Fitting a nanobody to a fungal lipocalin-like protein

Burying a nonpolar side chain can help hold two proteins together, but burying a charge without a partner is costly. This site on a lipocalin-like domain-containing protein from leotiomyceta poses both issues, because aromatic and aliphatic residues lie among charged ones on its helices and strands. All structures and outcomes described here are computed predictions, and none has been measured.

Target sequence: MSSQQLPLGEWVKQVNDAIFYQPKDEVALKALNEDVDSSLVVKLNHSVFTYEEMKGGVLYIRGSGGMTLNSVSEVLKWDDTEKQGGVVAHLTTFTTKNNENGQEAKKTSLITSTVKWIDGRRKLTELVEVEIEE

Starting nanobody: QVQLVESGGALVQPGGSLRLSCAASGFTVSSAFMSWYRQAPGKEREWVAAINPGGGSPSYEDSVKGRFTISRDDARNTVYLQMNSLKPEDTAVYYCARITSSSSSFYTYWGQGTQVTVSS

Predicted structure:
């Protein structure tokens, strides 16, 4: 079964797993290239990032010690009646680790993901996040 | 301390070629996401090209594909932008960039920039 047949919330979790949590950078890069549109905008608290900035930051985090997912819950979802897209919100908790200084940070994030049908497949086009450190 | 120093910008005729260099210190370019941006007079700074850490494939903005090549020399800790078939529209200050992340933000380290002017 292809990932395009999943419920929207499960599809978004699969994409996030590939990008942030899977240990092989190849898996993350494939997801970034195929499942994320190059027009992506990320709004994180007061900051706004482009696709290339998000990609650079993700690769930095992965090289610095990575992220561990602690929990994830779908909060709310709106399905696009015409396509396999929509908007879904997840509440996540995760830990970031920086091996250079040994620091860990536990975080809670509410993430709203916009998914559109582009070039015959689902693609992420916007992430809006409220993130706090616990 | 992180430093990025661009060089190689010049005045060239349309159709000409230039190779820009970005000498890095304070980190290892092969383990970083490195990119080039440019800013033309009166316009916003725009992304041009990037190279992934390790042996990852480079990526390019559509208007430069096939004409520009990003590469790096790990021994010299330097990133390059080979620019061929230059057009007047490529006139800009070119910036080398490294993107990093912390808790809730991404940070971009910029070089000073190097001026490229393409005119007949």
């Amino acid at each position: 079964m292809s990932s395009q047949q999943l419920p929207l919330g499960e599809w978004v979790k699969q994409v996030n797993d590939a990008i942030f949590y899977q240990p092989k950078d190849e898996v993350a890069l494939k997801a970034l290239n195929e499942d994320v549109d190059s027009s992506l905008v990320v709004k994180l608290n007061h900051s706004v990032f482009t696709y290339e900035e998000m990609k650079g930051g993700v690769l930095y985090i992965r090289g610095s010690g990575g992220m561990t997912l602690n929990s994830v819950s779908e909060v709310l979802k709106w399905d696009d009646t015409e396509k396999q897209g929509g908007v879904v919100a997840h509440l996540t908790t995760f830990t970031t680790k920086n091996n250079e200084n040994g620091q860990e940070a536990k975080k809670t994030s509410l993430i709203t993901s916009t998914v559109k049908w582009i070039d015959g497949r689902r693609k992420l086009t916007e992430l809006v996040e409220v993130e706090i450190e616990e | 301390q992180v430093q990025l120093v661009e060089s190689g910008g010049a005045l060239v005729q349309p159709g000409g070629s230039l190779r820009l260099s970005c000498a890095a210190s304070g980190f290892t370019v092969s383990s970083a996401f490195m990119s080039w941006y440019r800013q033309a007079p009166g316009k916003e700074r725009e992304w041009v090209a990037a190279i992934n850490p390790g042996g990852g494939s480079p990526s390019y903005e559509d208007s430069v594909k096939g004409r520009f090549t990003i590469s790096r020399d790990d021994a010299r800790n330097t990133v390059y932008l080979q620019m061929n078939s230059l057009k007047p529209e490529d006139t800009a200050v070119y910036y080398c960039a490294r993107i990093t992340s912390s808790s809730s933000s991404f940070y971009t380290y910029w070089g000073q920039g190097t001026q490229v002017t393409v005119s007949s």

Numbering is sequential along each chain and follows no antibody scheme. In the starting model, binder F33 in CDR1 rests on target L59. In CDR3, I99 lies against target G56, S101 against target Y60, and F106 against target F49 and G57, while S103 makes a backbone hydrogen bond to target K107. Each step mutates the parent, meaning the best design so far, and is compared with it.

What is the expected binding outcome of F33S, I99S and F106Y? Probably diminished binding. The serines remove nonpolar bulk that meets target L59 and G56, and tyrosine adds a hydroxyl to the ring beside target F49. Poorer hydrophobic packing is a plausible cause, though the variant cannot be placed reliably on the target.

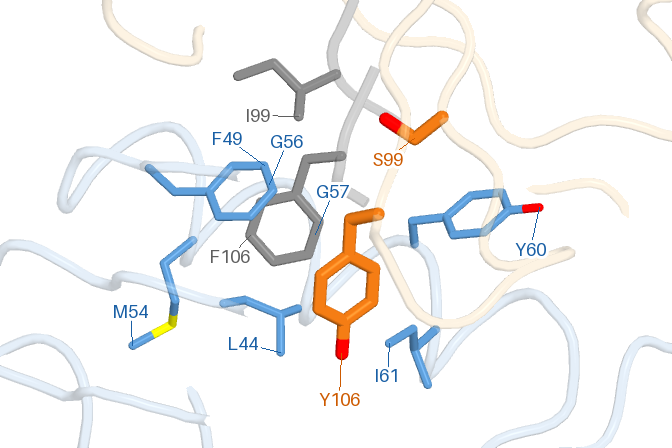
Binder F106Y and I99S near target F49, G56, G57 and Y60, with old side chains gray, new ones orange and target residues blue. Here and below, any dashes link polar atoms that lie close in one sampled model; a bond that most other predictions lack is treated as absent in the text.

Do S31T and T100N affect how the nanobody binds? They seem to: predicted binding weakens. Binder S31 in CDR1 has no steady partner, and T100 in CDR3 only grazes target Y60. The variant's pose is uncertain, and these sparse contacts do not explain the loss.

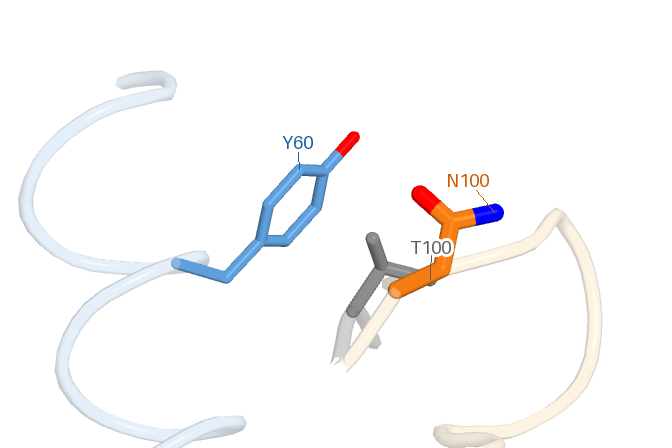
Binder T100N beside target Y60, overlaid on the parent's pose.

What is the expected affinity change for F33S, N52I and S105G? A decrease. Binder N52 in CDR2 only brushes target L59, as S105 in CDR3 does target S47 and F49. Losing the F33 ring from target L59 looks the larger change, but with three mutations and no dependable new pose, that remains an inference.

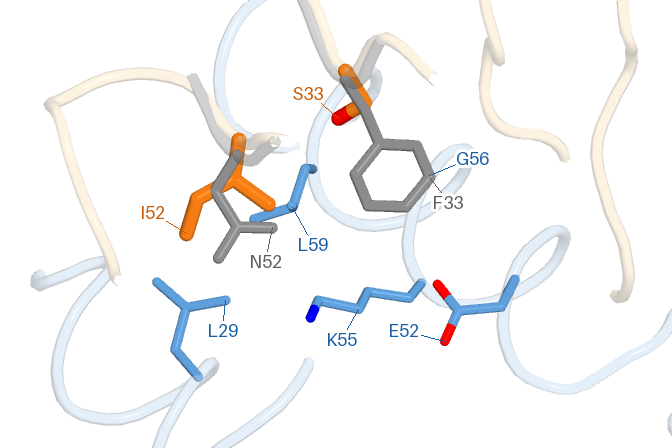
Binder F33S and N52I near target K55, G56 and L59, overlaid on the parent's pose.

What binding outcome is expected from T100N with F106Y? Probably weaker binding, with no settled pose. Both mutations make CDR3 more polar where the parent approaches target Y60, F49 and G57, which may suit that surface poorly. Neither is tested alone.

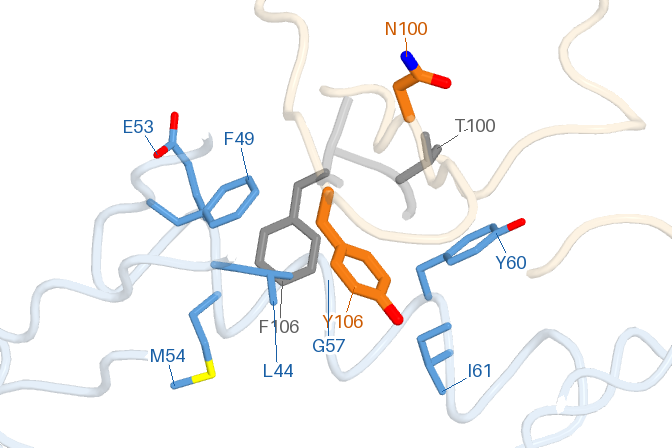
Binder F106Y and T100N near target F49, G57 and Y60.

Does combining T100G with F106L affect binding? Apparently so: modelled binding weakens. Leucine offers a smaller nonpolar group in place of the ring on target F49 and G57, while glycine frees the binder's backbone near target Y60. Either could be responsible, and the new contacts are too uncertain to decide.

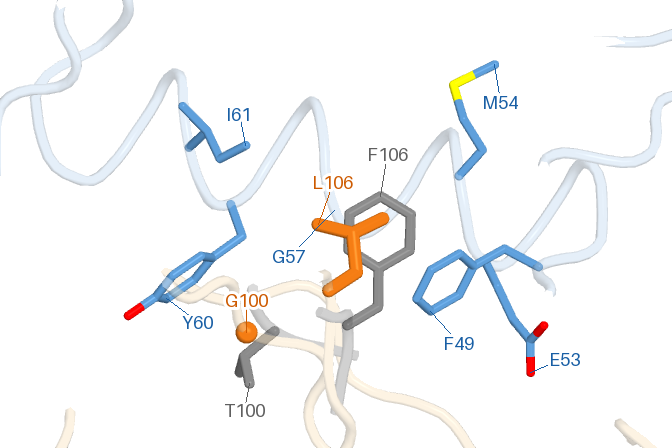
Binder F106L and T100G near target F49, G57 and Y60.

How is affinity expected to change with F33D and P53D? It falls, and no reliable pose emerges. Binder P53 in CDR2 has no regular target contact, but F33 covers target L59. Aspartate there would have to shed water to lie against a leucine, probably a poor exchange.

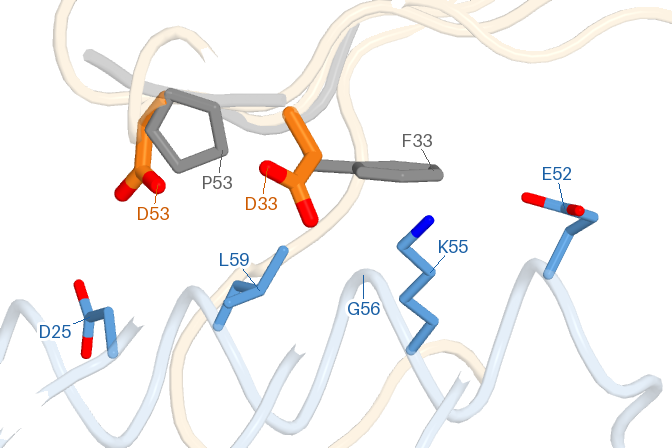
Binder F33D and P53D near target D25, K55 and L59, overlaid on the parent's pose.

What is the predicted outcome of S101Q and F106P? Probably diminished binding. Glutamine lengthens the side chain at target Y60, while proline removes the ring from target F49 and G57 and restricts the backbone. CDR3 may lose its fit, although the variant's placement is unresolved.

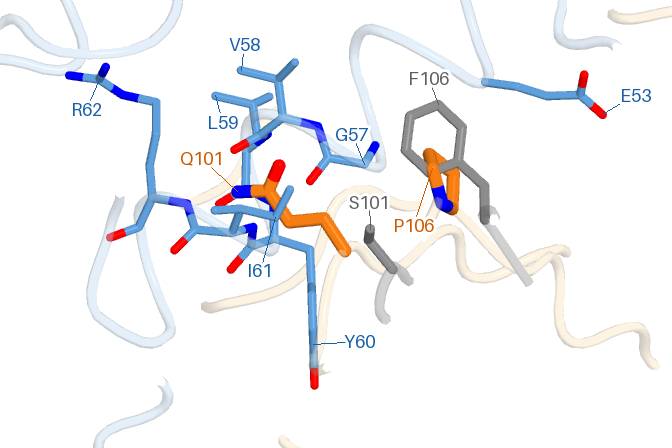
Binder S101Q and F106P near target G57, Y60 and I61, overlaid on the parent's pose.

Do F33G, P53L and F106E alter binding? They seem to: predicted binding drops. Binder P53 has no steady contact to lose, but the rings that meet target L59 and F49 both disappear, one replaced by a charge. That probably strips away useful nonpolar contact, though no trustworthy pose confirms it.

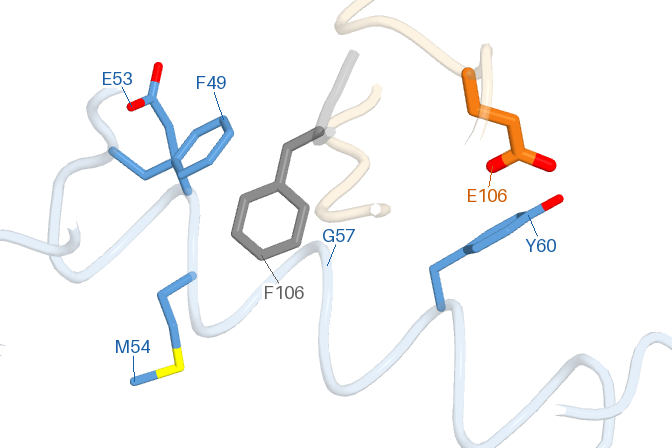
Binder F106E near target F49, E53 and G57, overlaid on the parent's pose.

What affinity change is expected from A50P, S59K and F106T? A decrease, with the new contacts undetermined. Binder A50 and S59 in CDR2 have no consistent partners, though proline could disturb the local fold. Threonine may also be too short and polar to replace the ring on target F49 and G57.

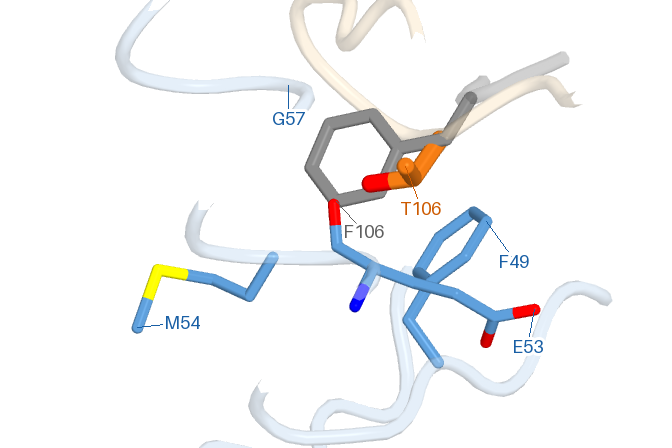
Binder F106T near target F49, E53 and G57, overlaid on the parent's pose.

What is the expected binding outcome of S57K with F106L? Probably improved binding, and this variant replaces the starting design as the parent. In CDR2, K57 just reaches target D25, where serine had no steady partner. Binder L106 rests on target Y60, whereas phenylalanine lay on target F49 and G57. Charge attraction and repacking may both contribute. Since F106L loses when paired with T100G, leucine alone cannot be credited.

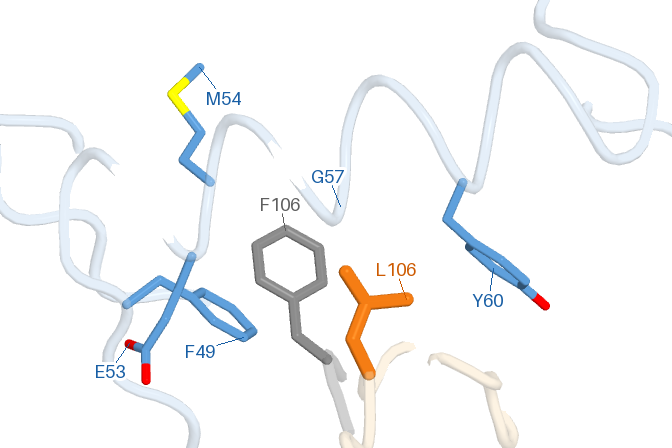
Binder F106L near target F49, G57 and Y60.

Do S101E and L106I affect binding? They appear to: computed binding weakens, and the pose becomes uncertain. In the parent, S101 lies against target Y60 and hydrogen bonds with it, and L106 leans on the same residue. Glutamate may disrupt those bonds, or isoleucine, which branches nearer the backbone, may fit less well.

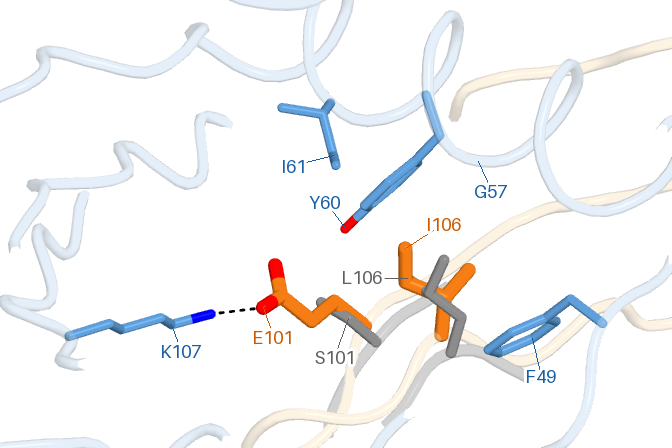
Binder S101E and L106I near target F49, Y60 and K107.

What is the expected affinity change for S59G, T100L and S101D? A large decrease. Binder S59 and T100 make only glancing contact with target L59 and Y60, respectively, whereas S101 hydrogen bonds to target Y60. A short carboxylate may be a poor substitute there, but without a credible pose the three effects cannot be separated.

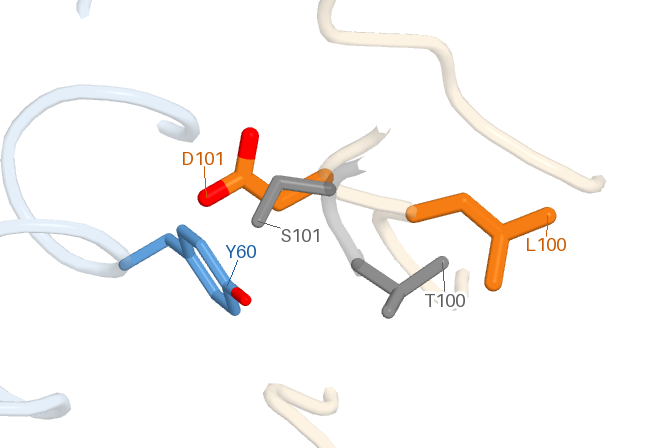
Binder S101D and T100L beside target Y60.

What binding outcome is predicted for P58T, S101E and S102D? Probably unchanged binding, so the parent stays. Binder E101 still lies against target Y60, but exchanges serine's hydrogen bonds for a salt bridge with target K107, perhaps an even trade. Binder positions 58 in CDR2 and 102 in CDR3 have no steady contact before or after.

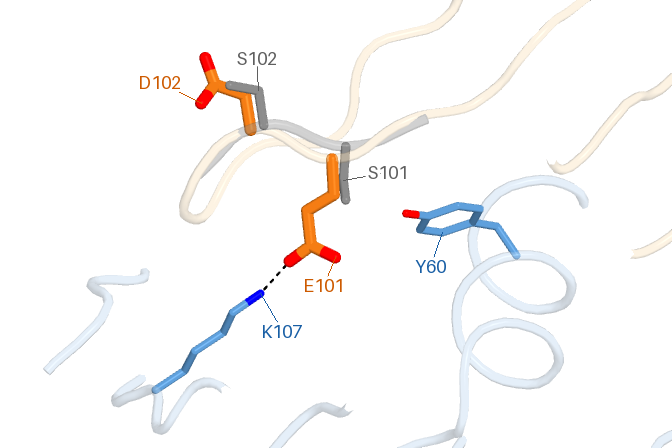
Binder S101E and S102D near target Y60 and K107.

Do S101E, S102D and T108I change how the nanobody binds? They seem to: predicted binding improves greatly, and all three pass into the new parent. Binder E101 again trades its hydrogen bonds for a bridge to target K107, despite the like charge of target E131 nearby, and D102 has no steady partner. In CDR3, I108 settles against target F49 and E53, where threonine made no lasting contact.

Isoleucine can cover both an aromatic ring and the nonpolar stem of a glutamate. The previous step shares the other two mutations, so T108I is the likeliest source of the gain, although the absence of P58T could also matter.

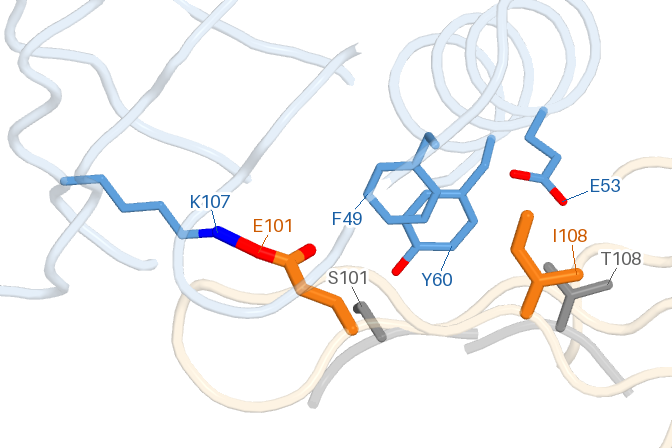
Binder S101E and T108I near target F49, E53, Y60 and K107.

How is affinity expected to respond to A32L and L106N? It falls sharply, leaving no dependable pose. Binder L106 now contacts both target F49 and Y60, and asparagine, similar in size but polar, probably suits those rings poorly. Enlarging A32 in CDR1, which skims target E100, may add to the cost.

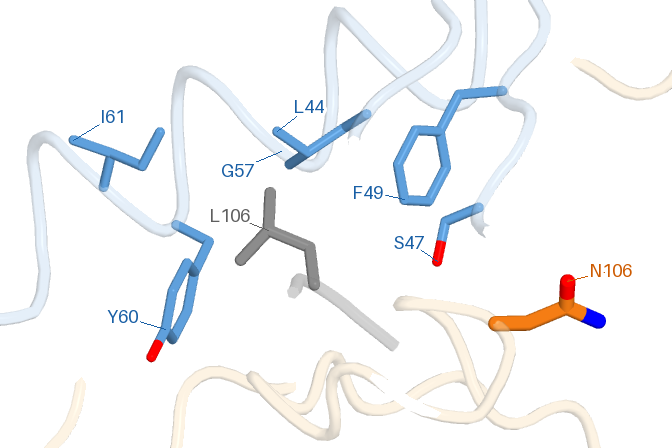
Binder L106N near target F49, G57 and Y60, overlaid on the parent's pose.

What is the expected binding outcome of N52F and S104N? Probably much weaker binding. Binder F52 gains packing against target L59 and G63, where asparagine only grazed G63. However, S104 rests on target E131 and hydrogen bonds to the backbone of target E133, while N104 merely brushes target N45. Losing that small polar contact may outweigh the added packing, or the new ring may itself disturb the fit.

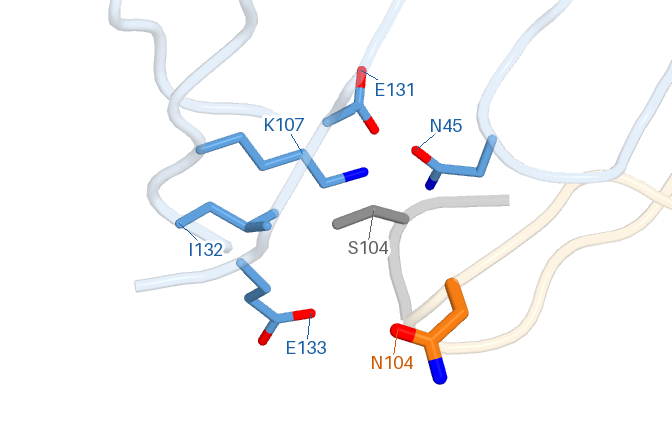
Binder S104N near target N45, E131 and E133.

Do S105G and Y107V affect binding? They seem to: modelled binding improves, and both are kept. Binder position 105 shifts from light contact with target L44 and S47 to light contact with target L44 and E131. Position 107, also in CDR3, has no steady partner either way, but framework Y37 gains contact with target E53. The benefit may be indirect, with smaller residues letting the nanobody settle differently. Neither mutation is isolated, and S105G also appears in an earlier losing combination.

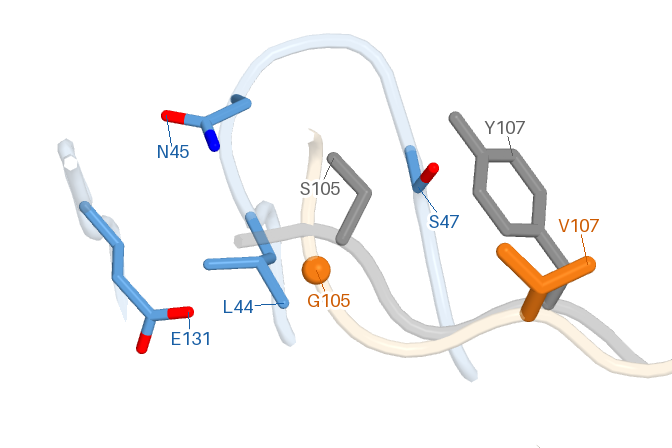
Binder S105G and Y107V near target L44, N45, S47 and E131.

This variant is the best overall, with predicted binding far better than that of the starting design. It carries S57K, S101E, S102D, S105G, F106L, Y107V and T108I, and its interface is modelled with confidence.

Final nanobody: QVQLVESGGALVQPGGSLRLSCAASGFTVSSAFMSWYRQAPGKEREWVAAINPGGGKPSYEDSVKGRFTISRDDARNTVYLQMNSLKPEDTAVYYCARITEDSSGLVIYWGQGTQVTVSS

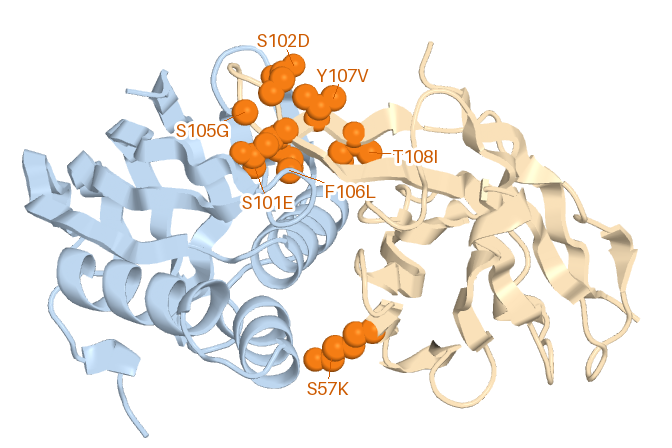
The whole final complex, with the target pale blue, the binder pale orange and side chains that differ from the start shown as orange spheres.

The predictions favor a binder that covers the target's F49, G56, G57, L59 and Y60 with nonpolar side chains. Aromatic binder F33 meets target L59 and Y60, aliphatic I99 meets target G56 and Y60, and L106 spans target F49, G57 and Y60. Binder I108 extends the cover across target F49 and E53. Framework aromatics also take part, with Y37, W47 and W110 lying along the target helix from E52 to L59, and the first two hydrogen bonding to target E52.

Around this center, the favored design pairs opposite charges: binder K57 with target D25, binder R98 with target E100, and binder E101 with target K107. That glutamate also hydrogen bonds to target Y60. Small residues appear to suit binder positions 104 and 105, where S104 now makes a backbone hydrogen bond to target N45. The charge match is imperfect, since binder E46 remains close to target E52.

The predictions disfavor combinations that remove the ring at binder position 33, put a polar residue or proline at 106, or replace T100, although none of these mutations is tested alone. Added bulk does not reliably help either, as the variants carrying A32L and N52F suggest. What fares best is nonpolar contact fitted around target F49 and Y60, with complementary charges at its edge.